Substitutions in a minibinder against a mycobacterial pyridoxamine 5'-phosphate oxidase domain protein

The surface covered by the binder was formed by two target helices, one near the N terminus and one late in the chain, together with adjoining loops and the end of a strand. The target was a pyridoxamine 5'-phosphate oxidase N-terminal domain-containing protein from Mycobacterium, and the binder was a helical minibinder of 63 residues. All structures and outcomes given here were computed with a structure prediction model rather than measured, and real binding may differ.

Target sequence: MGEFDPKLRFAQSPVARLATSTPDGTPHLVPVVFALGARRPAEATGADVIYTAVDAKRKTTQRLRRLANLEHNPRASVLVDSYADDWTQLWWVRADGVAAIHRDGEVMRAAYRLLRAKYTQYQSVPLNGPVIAIAVQRWASRHA

Starting binder sequence: SLTSDEMVAVITSLTWHLKKGEKGKKQLKIPLKYIKKNKVTVKELIAFAKENGMDYKELEKLV

Here is the predicted structure of the unmutated complex.
């Protein structure tokens, strides 16, 4: 119980599942790499923000669906989990929030810095697409 | 220097690659170069990890 820090477990996870909705309400669920941050230092106690970048060159049709979904309905959920054969070690953490899309500017550059710090793959995989920034409104979790 | 969020991100990266042992060694150079460029030492990362309840045992292998 006291050992479980859901935001830290979330931040250190390598992959999350991003849930969005199509205009007609159909759920979409895709894996994403992401970084957890906070708003600027002047908002140090403000909302957590989840950043994920859309790959500009790969998965072009999936990029369009993800962005179109969020442009129509900005509500999003992001889930990380951990499976182990010892079920007393299972946990999951979900963030529910509101997405904004950044195609330039300081938010995008700050997100790129976090993503490059977390994932060495961005040394060779281009990081030049829009950034989805999800302002977290609530956290939910479960652990044994 | 790095922000707190950037510290969490790079500690996460280093920890992943350290846990892979020999298979992760090539990937360590990237986050190590990143912290050097930003004038942050491994000892500072360990201190930050301790302060924030992060696993620092893997990082101790770099000292």
């Amino acid at each position: 119980m006291g050992e479980f820090d859901p935001k830290l477990r979330f931040a250190q996870s390598p992959v999350a599942r991003l849930a969005t909705s199509t205009p007609d309400g159909t759920p979409h669920l895709v894996p994403v790499v992401f970084a957890l941050g906070a708003r600027r230092p002047a908002e140090a106690t403000g909302a957590d923000v989840i950043y994920t970048a859309v790959d500009a060159k790969r998965k072009t049709t999936q990029r369009l669906r993800r962005l179109a979904n969020l442009e129509h309905n900005p509500r999003a959920s992001v889930l990380v989990d951990s499976y182990a054969d010892d079920w007393t070690q299972l946990w999951w953490v979900r963030a529910d929030g509101v997405a904004a899309i950044h195609r330039d500017g300081e938010v995008m550059r700050a997100a790129y810095r976090l993503l490059r710090a977390k994932y060495t793959q961005y040394q060779s995989v281009p990081l030049n697409g829009p950034v989805i920034a999800i302002a977290v409104q609530r956290w939910a979790s479960r652990h044994a | 220097s790095l922000t707190s969020d950037e510290m969490v991100a790079v500690i996460t990266s280093l920890t992943w690659h350290l846990k892979k042992g020999e298979k992760g060694k090539k990937q360590l150079k990237i986050p190590l170069k990143y912290i050097k460029k930003n004038k942050v030492t491994v000892k500072e990362l360990i201190a930050f990890a301790k302060e924030n309840g992060m696993d620092y045992k893997e990082l101790e292998k770099l000292v």

In the starting model, binder helix 1 supplied most of the interface. Its Asp5 lay against target Gly37 and Leu114 and hydrogen-bonded to the backbone of target Ala38, while its Glu6 formed a salt bridge with target Arg113. Binder Ala9, Thr12, Ser13 and Trp16 gathered around target Lys118. From binder helix 2, Ile30 and Pro31 met target Thr120, and Tyr34 met target Ala117. Met54, in a binder loop, rested on target Leu8 and Gln12. A script chose the substitutions, all in the binder, and each mutant was made from and compared with the working design, meaning the best design up to that point.

Mutant 1. Val10Arg and Ile30Leu together ranked far worse than the starting design and were discarded. Binder Val10, in helix 1, had only grazed target Ala117, while Ile30, in helix 2, had lain against target Thr120 and Gln123. The mutant could not be placed reliably on the target. A long, positive arginine may have been poorly suited to a surface bearing target Arg113 and Lys118, but neither substitution was tested alone.

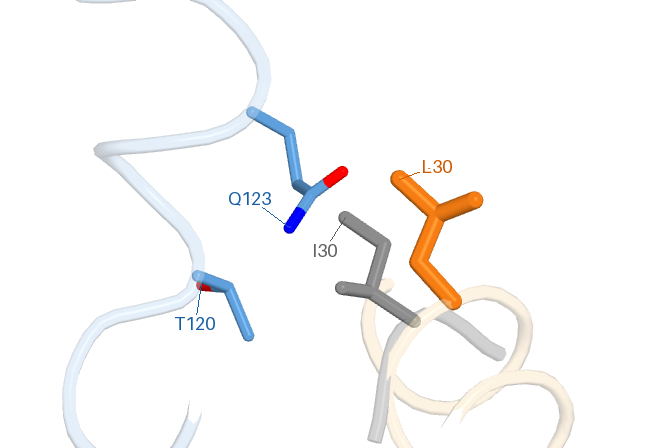
Ile30Leu is shown on the earlier design's pose near target Thr120 and Gln123, with the old side chain gray, the new one orange and target residues blue. Only one of the repeated predictions is pictured each time, with dashes for its possible hydrogen bonds; the description keeps to bonds found in a majority of the models.

Mutant 2. Asp55Glu was predicted to be harmless but brought no gain, and it was not kept. Neither side chain made a persistent contact with the target from this binder loop, so lengthening the acid by a methylene group presumably mattered little.

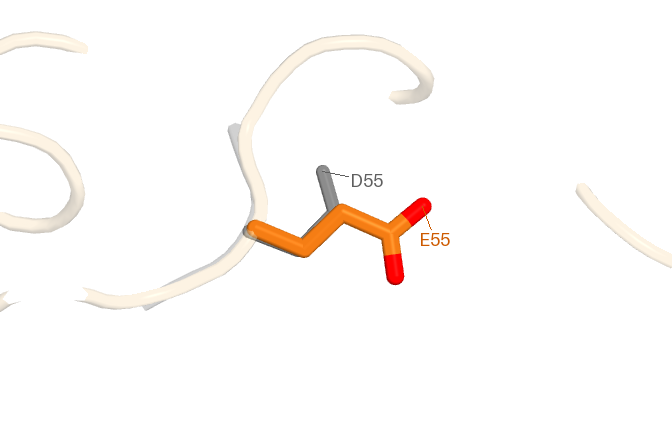
Asp55Glu is shown, with no target residue near enough to be drawn.

Mutant 3. With Thr12Leu, predicted affinity fell sharply, and threonine was retained. In binder helix 1, Thr12 had touched target Gln12 and Lys118, whereas leucine kept only Gln12. Binder Met54 also lost target Gln12, although binder His17 gained a contact with target Thr120. The larger, nonpolar leucine may have fitted poorly between these polar target side chains and shifted the helix.

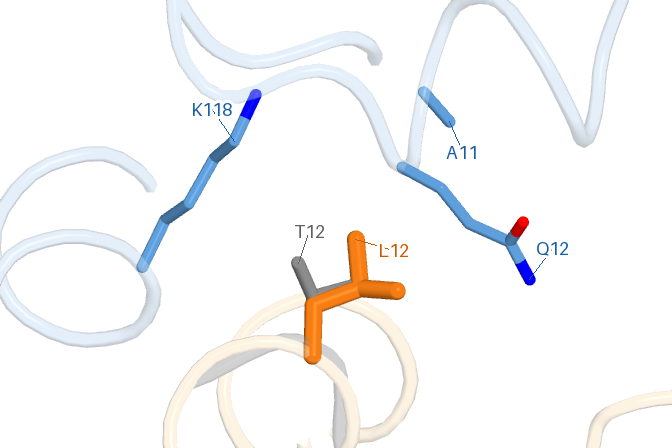
Thr12Leu is shown with target Ala11, Gln12 and Lys118.

Mutant 4. Asp5Phe left the ranking about the same and was not carried forward. Near the start of binder helix 1, phenylalanine gave up the aspartate's hydrogen bond to the backbone of target Ala38 and its contact with target Leu114. It lay instead against target Gly37 and Ala38, where contact with the broad ring may have made up for those losses.

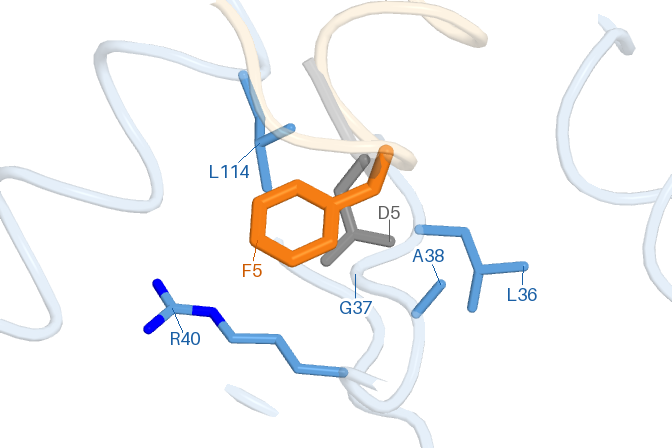
Asp5Phe is shown with target Leu36, Gly37, Ala38, Arg40 and Leu114.

Mutant 5. The Trp16Phe mutant was expected to be a weaker binder and was set aside. From binder helix 1, tryptophan had hydrogen-bonded to the backbone of target Gln12 and rested against target Pro14, Lys118 and Tyr119. Phenylalanine touched only Pro14. Its ring is smaller and lacks the indole NH, which suggested that both reach and a hydrogen-bond donor helped to bridge these two segments of the target.

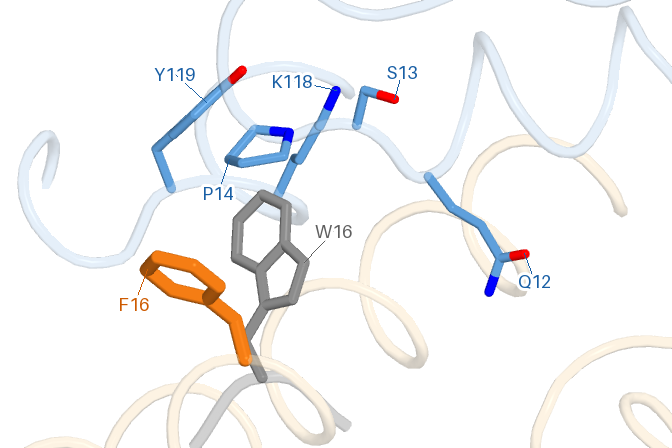
Trp16Phe is shown with target Gln12, Ser13, Pro14, Lys118 and Tyr119.

Mutant 6. His17Gln ranked better and became the working design. This position in binder helix 1 lay at the rim of the interface, where histidine and glutamine alike made only marginal contact with target Thr120. A flexible amide suits a partly exposed site, but the contacts did not explain the gain.

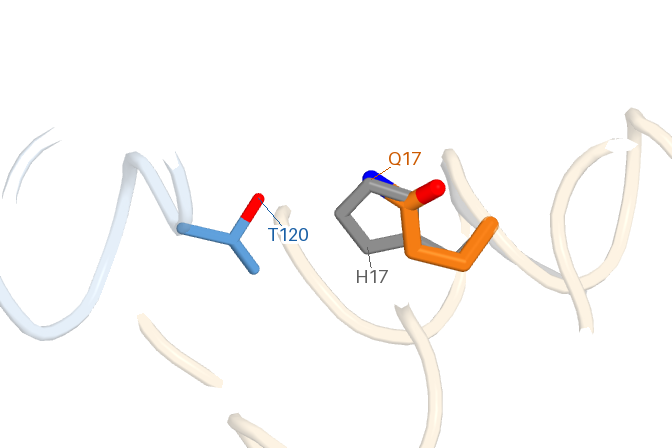
His17Gln is shown with target Thr120.

Mutant 7. Glu6Arg was predicted to be very harmful and was rejected. Glu6, in binder helix 1, had formed the salt bridge with target Arg113 and leaned on target Leu114. With arginine, the model found no dependable binding arrangement. The likely cause was the charge reversal, which would replace an attraction to target Arg113 with a repulsion.

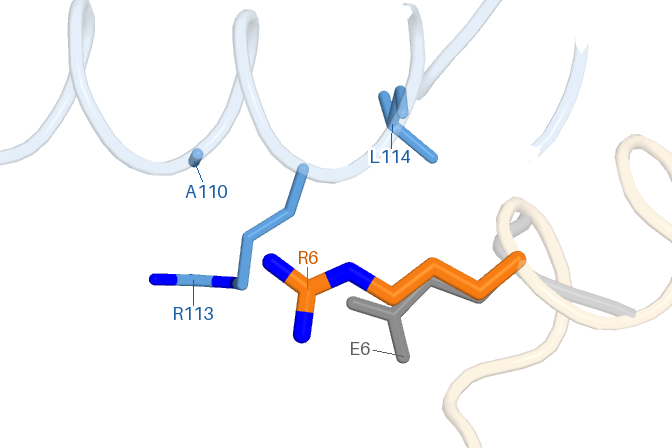
Glu6Arg is overlaid on the earlier design's pose, with target Ala110, Arg113 and Leu114.

Mutant 8. When Thr12Lys was combined with Met54Phe, the modelled interface deteriorated severely, and neither was kept. Binder Thr12 had contacted target Gln12 and Lys118, and the binder loop residue Met54 had contacted target Leu8 and Gln12. The mutant's placement was too uncertain for new contacts to be assigned. Lysine would add bulk where leucine had already fared badly, as well as a positive charge near target Lys118, but the rigid phenylalanine could also have contributed.

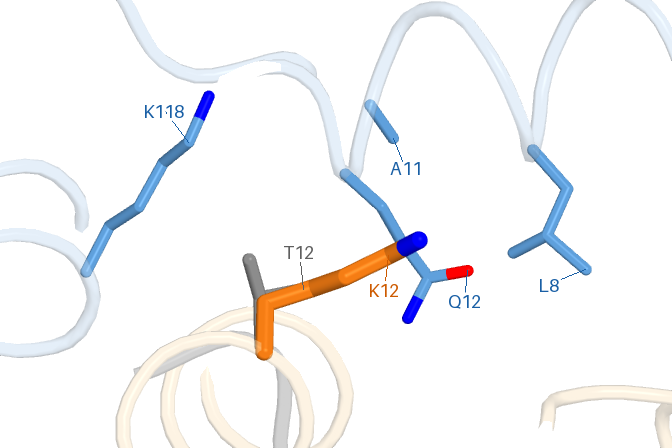
Thr12Lys is overlaid on the earlier design's pose, with target Leu8, Ala11, Gln12 and Lys118.

Mutant 9. Asp5Asn lowered predicted affinity, so aspartate stayed. Asparagine still touched target Gly37 but lost target Leu114 and the hydrogen bond to the target Ala38 backbone. Elsewhere, binder Thr12 parted from target Lys118, and binder Gln27 lost a hydrogen bond to target Thr120. Loss of charge could not be the whole explanation, since phenylalanine had been tolerated. Asparagine may have surrendered the aspartate's interactions without offering a ring's surface in return.

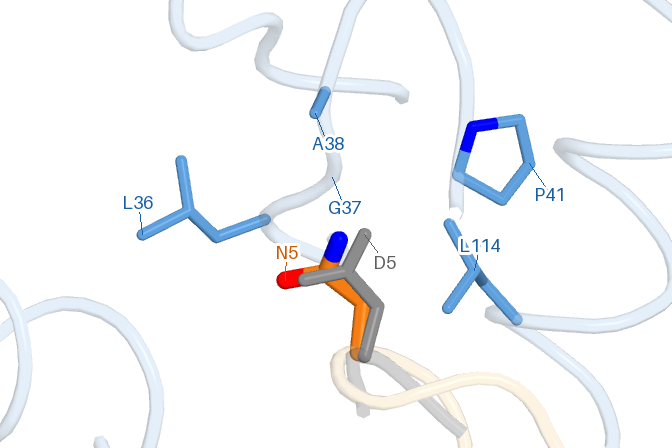
Asp5Asn is shown with target Leu36, Gly37, Ala38, Pro41 and Leu114.

Mutant 10. The pair Glu6Val and Gly53Val ranked far worse and was dropped. No trustworthy model of the complex was obtained. Valine at binder position 6 could not form the salt bridge with target Arg113, and the result agreed with Glu6Arg in suggesting a need for the acid. However, replacing binder Gly53, which had just brushed target Leu8, could also have strained its loop, and the two effects were not separated.

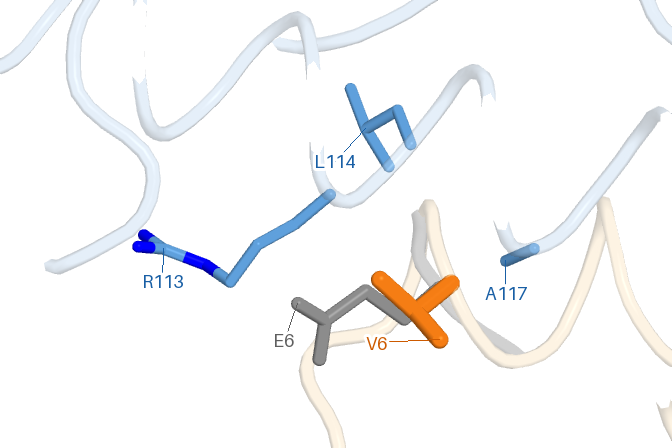
Glu6Val is overlaid on the earlier design's pose, with target Arg113, Leu114 and Ala117.

Mutant 11. With Tyr34Phe the modelled interface improved, and the substitution joined Gln17 in the working design. The ring, in binder helix 2, kept its contact with target Ala117 and now also lay against target Arg113. That arginine additionally gained close contact with binder Glu6 and a hydrogen bond with binder Asn38. Removing the hydroxyl may have let the ring settle more comfortably against the alanine and the aliphatic part of the arginine.

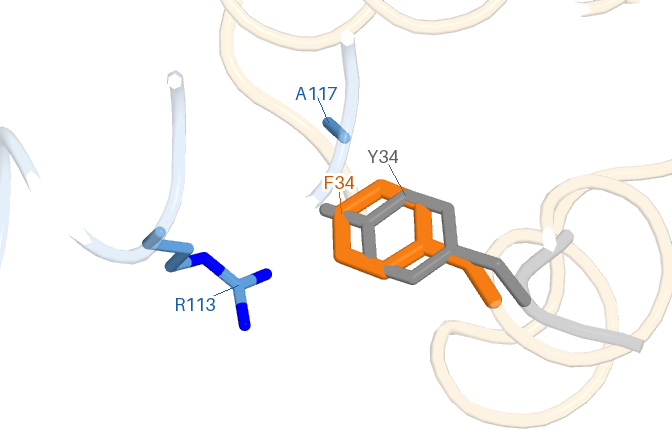
Tyr34Phe is shown with target Arg113 and Ala117.

Mutant 12. Asp55Glu, repeated in the updated working design, left predicted affinity essentially unchanged and was not adopted. The binder loop residue again had no lasting contact with the target in either form. A hydrogen bond appeared between binder Thr12 and target Gln12, without evident benefit.

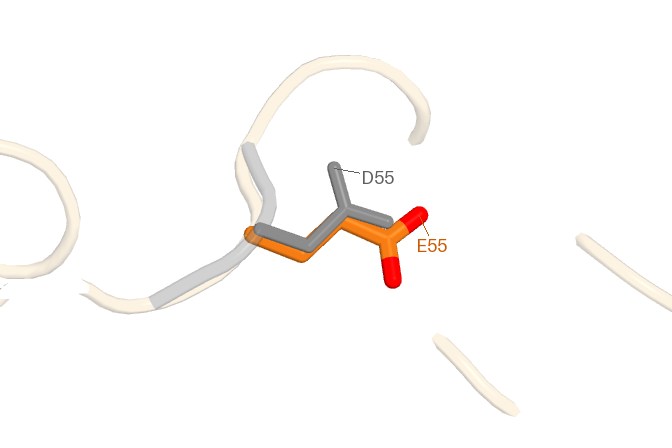
Asp55Glu is shown, with no target residue within drawing distance.

Mutant 13. Ser13Gln was predicted to be harmful and was not retained. Serine, in binder helix 1, had rested against target Lys118. Glutamine kept that contact, reached target Thr120 and hydrogen-bonded to the backbone of target Ala117. Binder Trp16 regained its bond to the target Gln12 backbone, which was absent from the working design's model, while binder Phe34 lost target Arg113. The added contacts did not account for the poorer outcome, although the long side chain may have been awkward to accommodate.

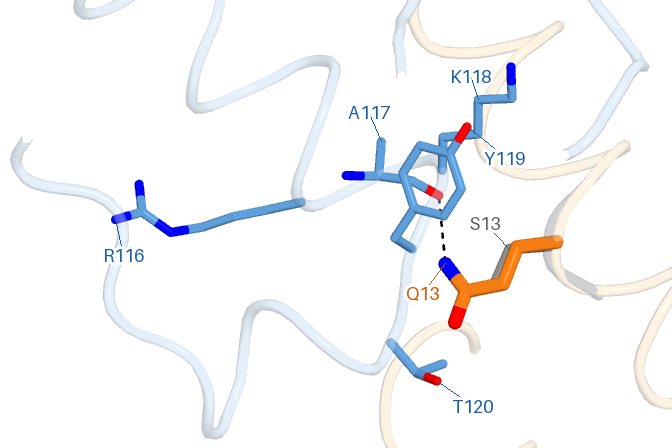
Ser13Gln is shown with target Arg116, Ala117, Lys118, Tyr119 and Thr120.

Mutant 14. Ser13Asn and Pro31Gln together raised predicted affinity, and both entered the working design. Binder Asn13 kept the serine's contact with target Lys118 and added a hydrogen bond to that residue's backbone. In binder helix 2, Pro31 had by then only skimmed target Thr120, whereas Gln31 lay against it and hydrogen-bonded to target Gln123 and the backbone of target Ala117. Binder Asp5 and Val10 gained contacts with target Leu114 and Ala117, respectively, and binder Trp16 bonded to the target Gln12 backbone. In exchange, binder Ile30 lost target Gln123, and binder Phe34 and Asn38 lost target Arg113. The new amides plausibly satisfied exposed backbone groups at the end of the target helix, but this mutant alone could not apportion the credit.

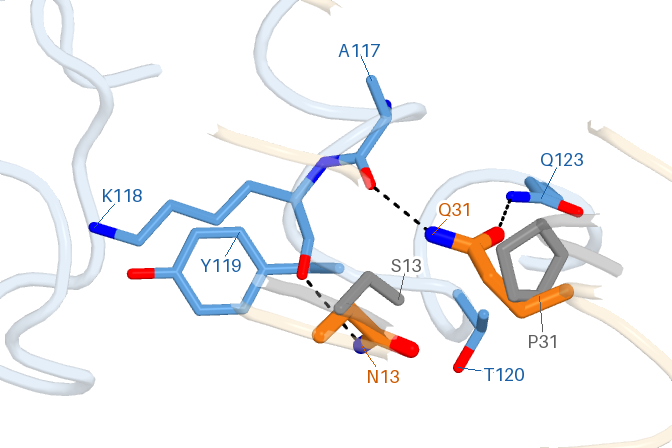
Ser13Asn and Pro31Gln are shown with target Ala117, Lys118, Tyr119, Thr120 and Gln123.

Mutant 15. Tyr56Thr with Glu60Lys ranked about level with the working design, which was left as it was. Binder position 56 lay in a loop and position 60 in helix 4, and neither engaged the target consistently before or after. This probably explained why losing a ring and reversing a charge were tolerated.

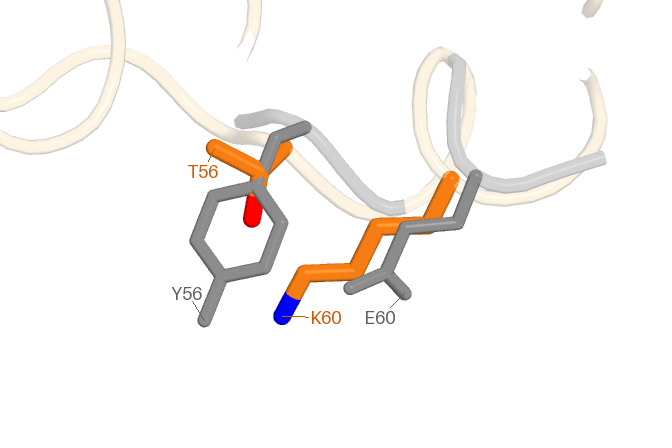
Tyr56Thr and Glu60Lys are shown, with no target residue close enough to be drawn.

Mutant 16. The Ser1Glu mutant was expected to be neither a stronger nor a weaker binder and was not kept. At the binder's N terminus, both residues made only glancing contact with target Arg113. The added acid formed no salt bridge, perhaps because a chain end is too mobile to hold one.

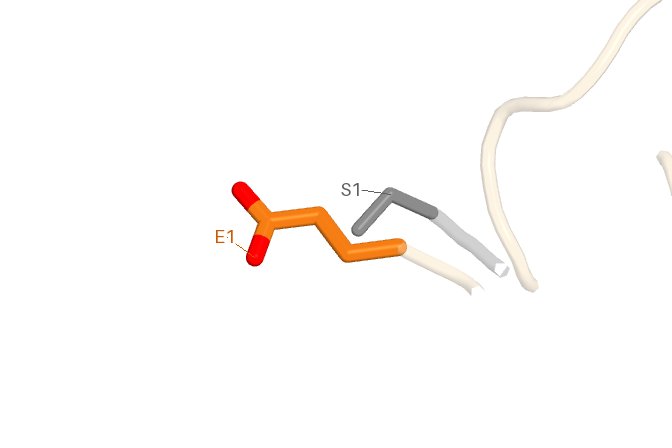
Ser1Glu is shown, with no target residue near enough to appear.

Mutant 17. Thr12Ser and Thr15Ile, both in binder helix 1, were together predicted to be harmless but not helpful, and they were not adopted. Serine preserved the threonine's contact with target Gln12. Isoleucine lightly touched the same residue, where binder Thr15 had made no stable contact, and binder Met54 regained its contact there too. Set beside the leucine and lysine mutants, this suggested that binder position 12 suited a small polar side chain.

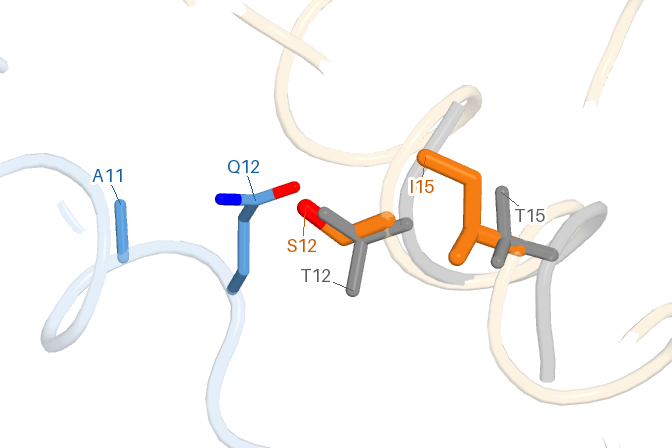
Thr12Ser and Thr15Ile are shown with target Ala11 and Gln12.

Mutant 18. Gln31Ser made no appreciable difference to the ranking, and glutamine remained. Serine exchanged the glutamine's hydrogen bonds with target Ala117 and Gln123 for a bond to target Thr120. Binder Asn13 switched its hydrogen bond from the target Lys118 backbone to target Thr120, which binder Gln27 now touched without bonding. Binder Trp16 gained target Ser13, and binder Asp5 lost target Leu114. The polar network thus seemed able to rearrange, and the particular bonds made by Gln31 appeared dispensable.

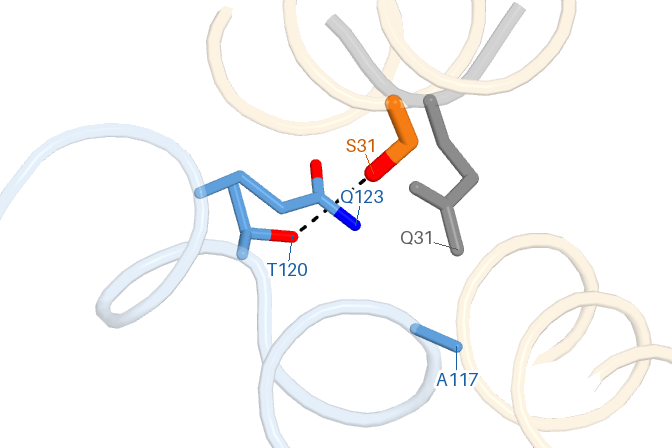
Gln31Ser is shown with target Ala117, Thr120 and Gln123.

Mutant 19. The reversion Asn13Ser ranked worse, so asparagine was retained. Serine still touched target Lys118 and hydrogen-bonded to its backbone, so the local contacts did not explain the difference. Farther away, binder Asp5 lost target Leu114, binder Val10 lost target Ala117, and binder Gln27 traded its hydrogen bond to target Thr120 for a simple contact. Because Gln31 was unchanged, this mutant showed a contribution from Asn13 itself, possibly through the way it seated helix 1.

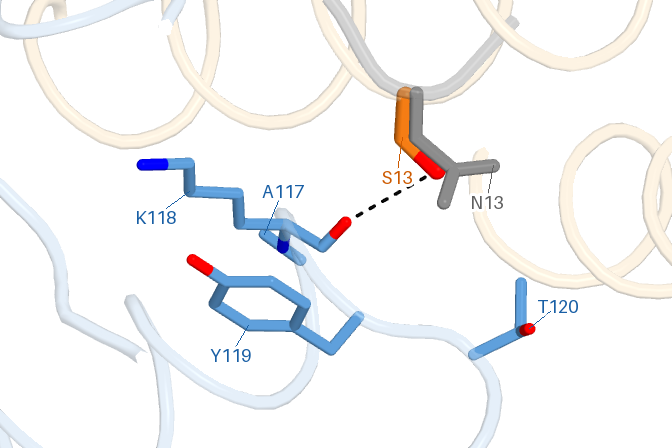
Asn13Ser is shown with target Ala117, Lys118, Tyr119 and Thr120.

The best design overall was mutant 14, which carried Ser13Asn, His17Gln, Pro31Gln and Tyr34Phe. It ranked far better than the starting design, and its interface was predicted with confidence.

Final binder sequence: SLTSDEMVAVITNLTWQLKKGEKGKKQLKIQLKFIKKNKVTVKELIAFAKENGMDYKELEKLV

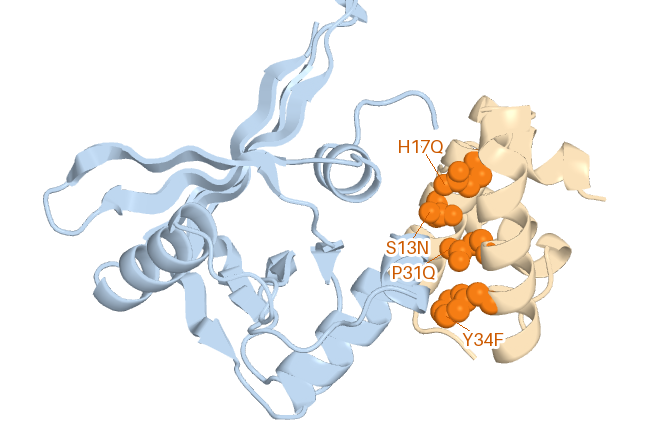
The whole final complex is shown with the target pale blue, the binder pale orange and the side chains that differ from the start as orange spheres.

Taken together, the predictions favored a binder helix running along target Arg113, Leu114, Ala117 and Lys118, with glutamate at binder position 6 to pair with the arginine and tryptophan at position 16 to span target Gln12, Pro14, Lys118 and Tyr119. Between them, the preferred binder residues were a small polar one at position 12 and asparagine at position 13. Binder position 5 accepted either aspartate, bonded to the backbone of target Ala38 and Arg39 in the final model, or phenylalanine. Glutamine was favored over histidine at binder position 17, for no clear structural reason. In binder helix 2, the predictions favored phenylalanine over tyrosine at position 34, against target Ala117, and accepted glutamine or serine at position 31, near target Thr120.

The predictions argued against reversing the charge at binder position 6, shrinking the ring at 16, adding bulk at 12, placing asparagine at 5, and using serine or glutamine at 13. Val10Arg with Ile30Leu, Thr12Lys with Met54Phe, and Glu6Val with Gly53Val were strongly disfavored as pairs. The substitutions tried at binder positions 1, 55, 56 and 60, which had little or no contact with the target, offered no predicted advantage.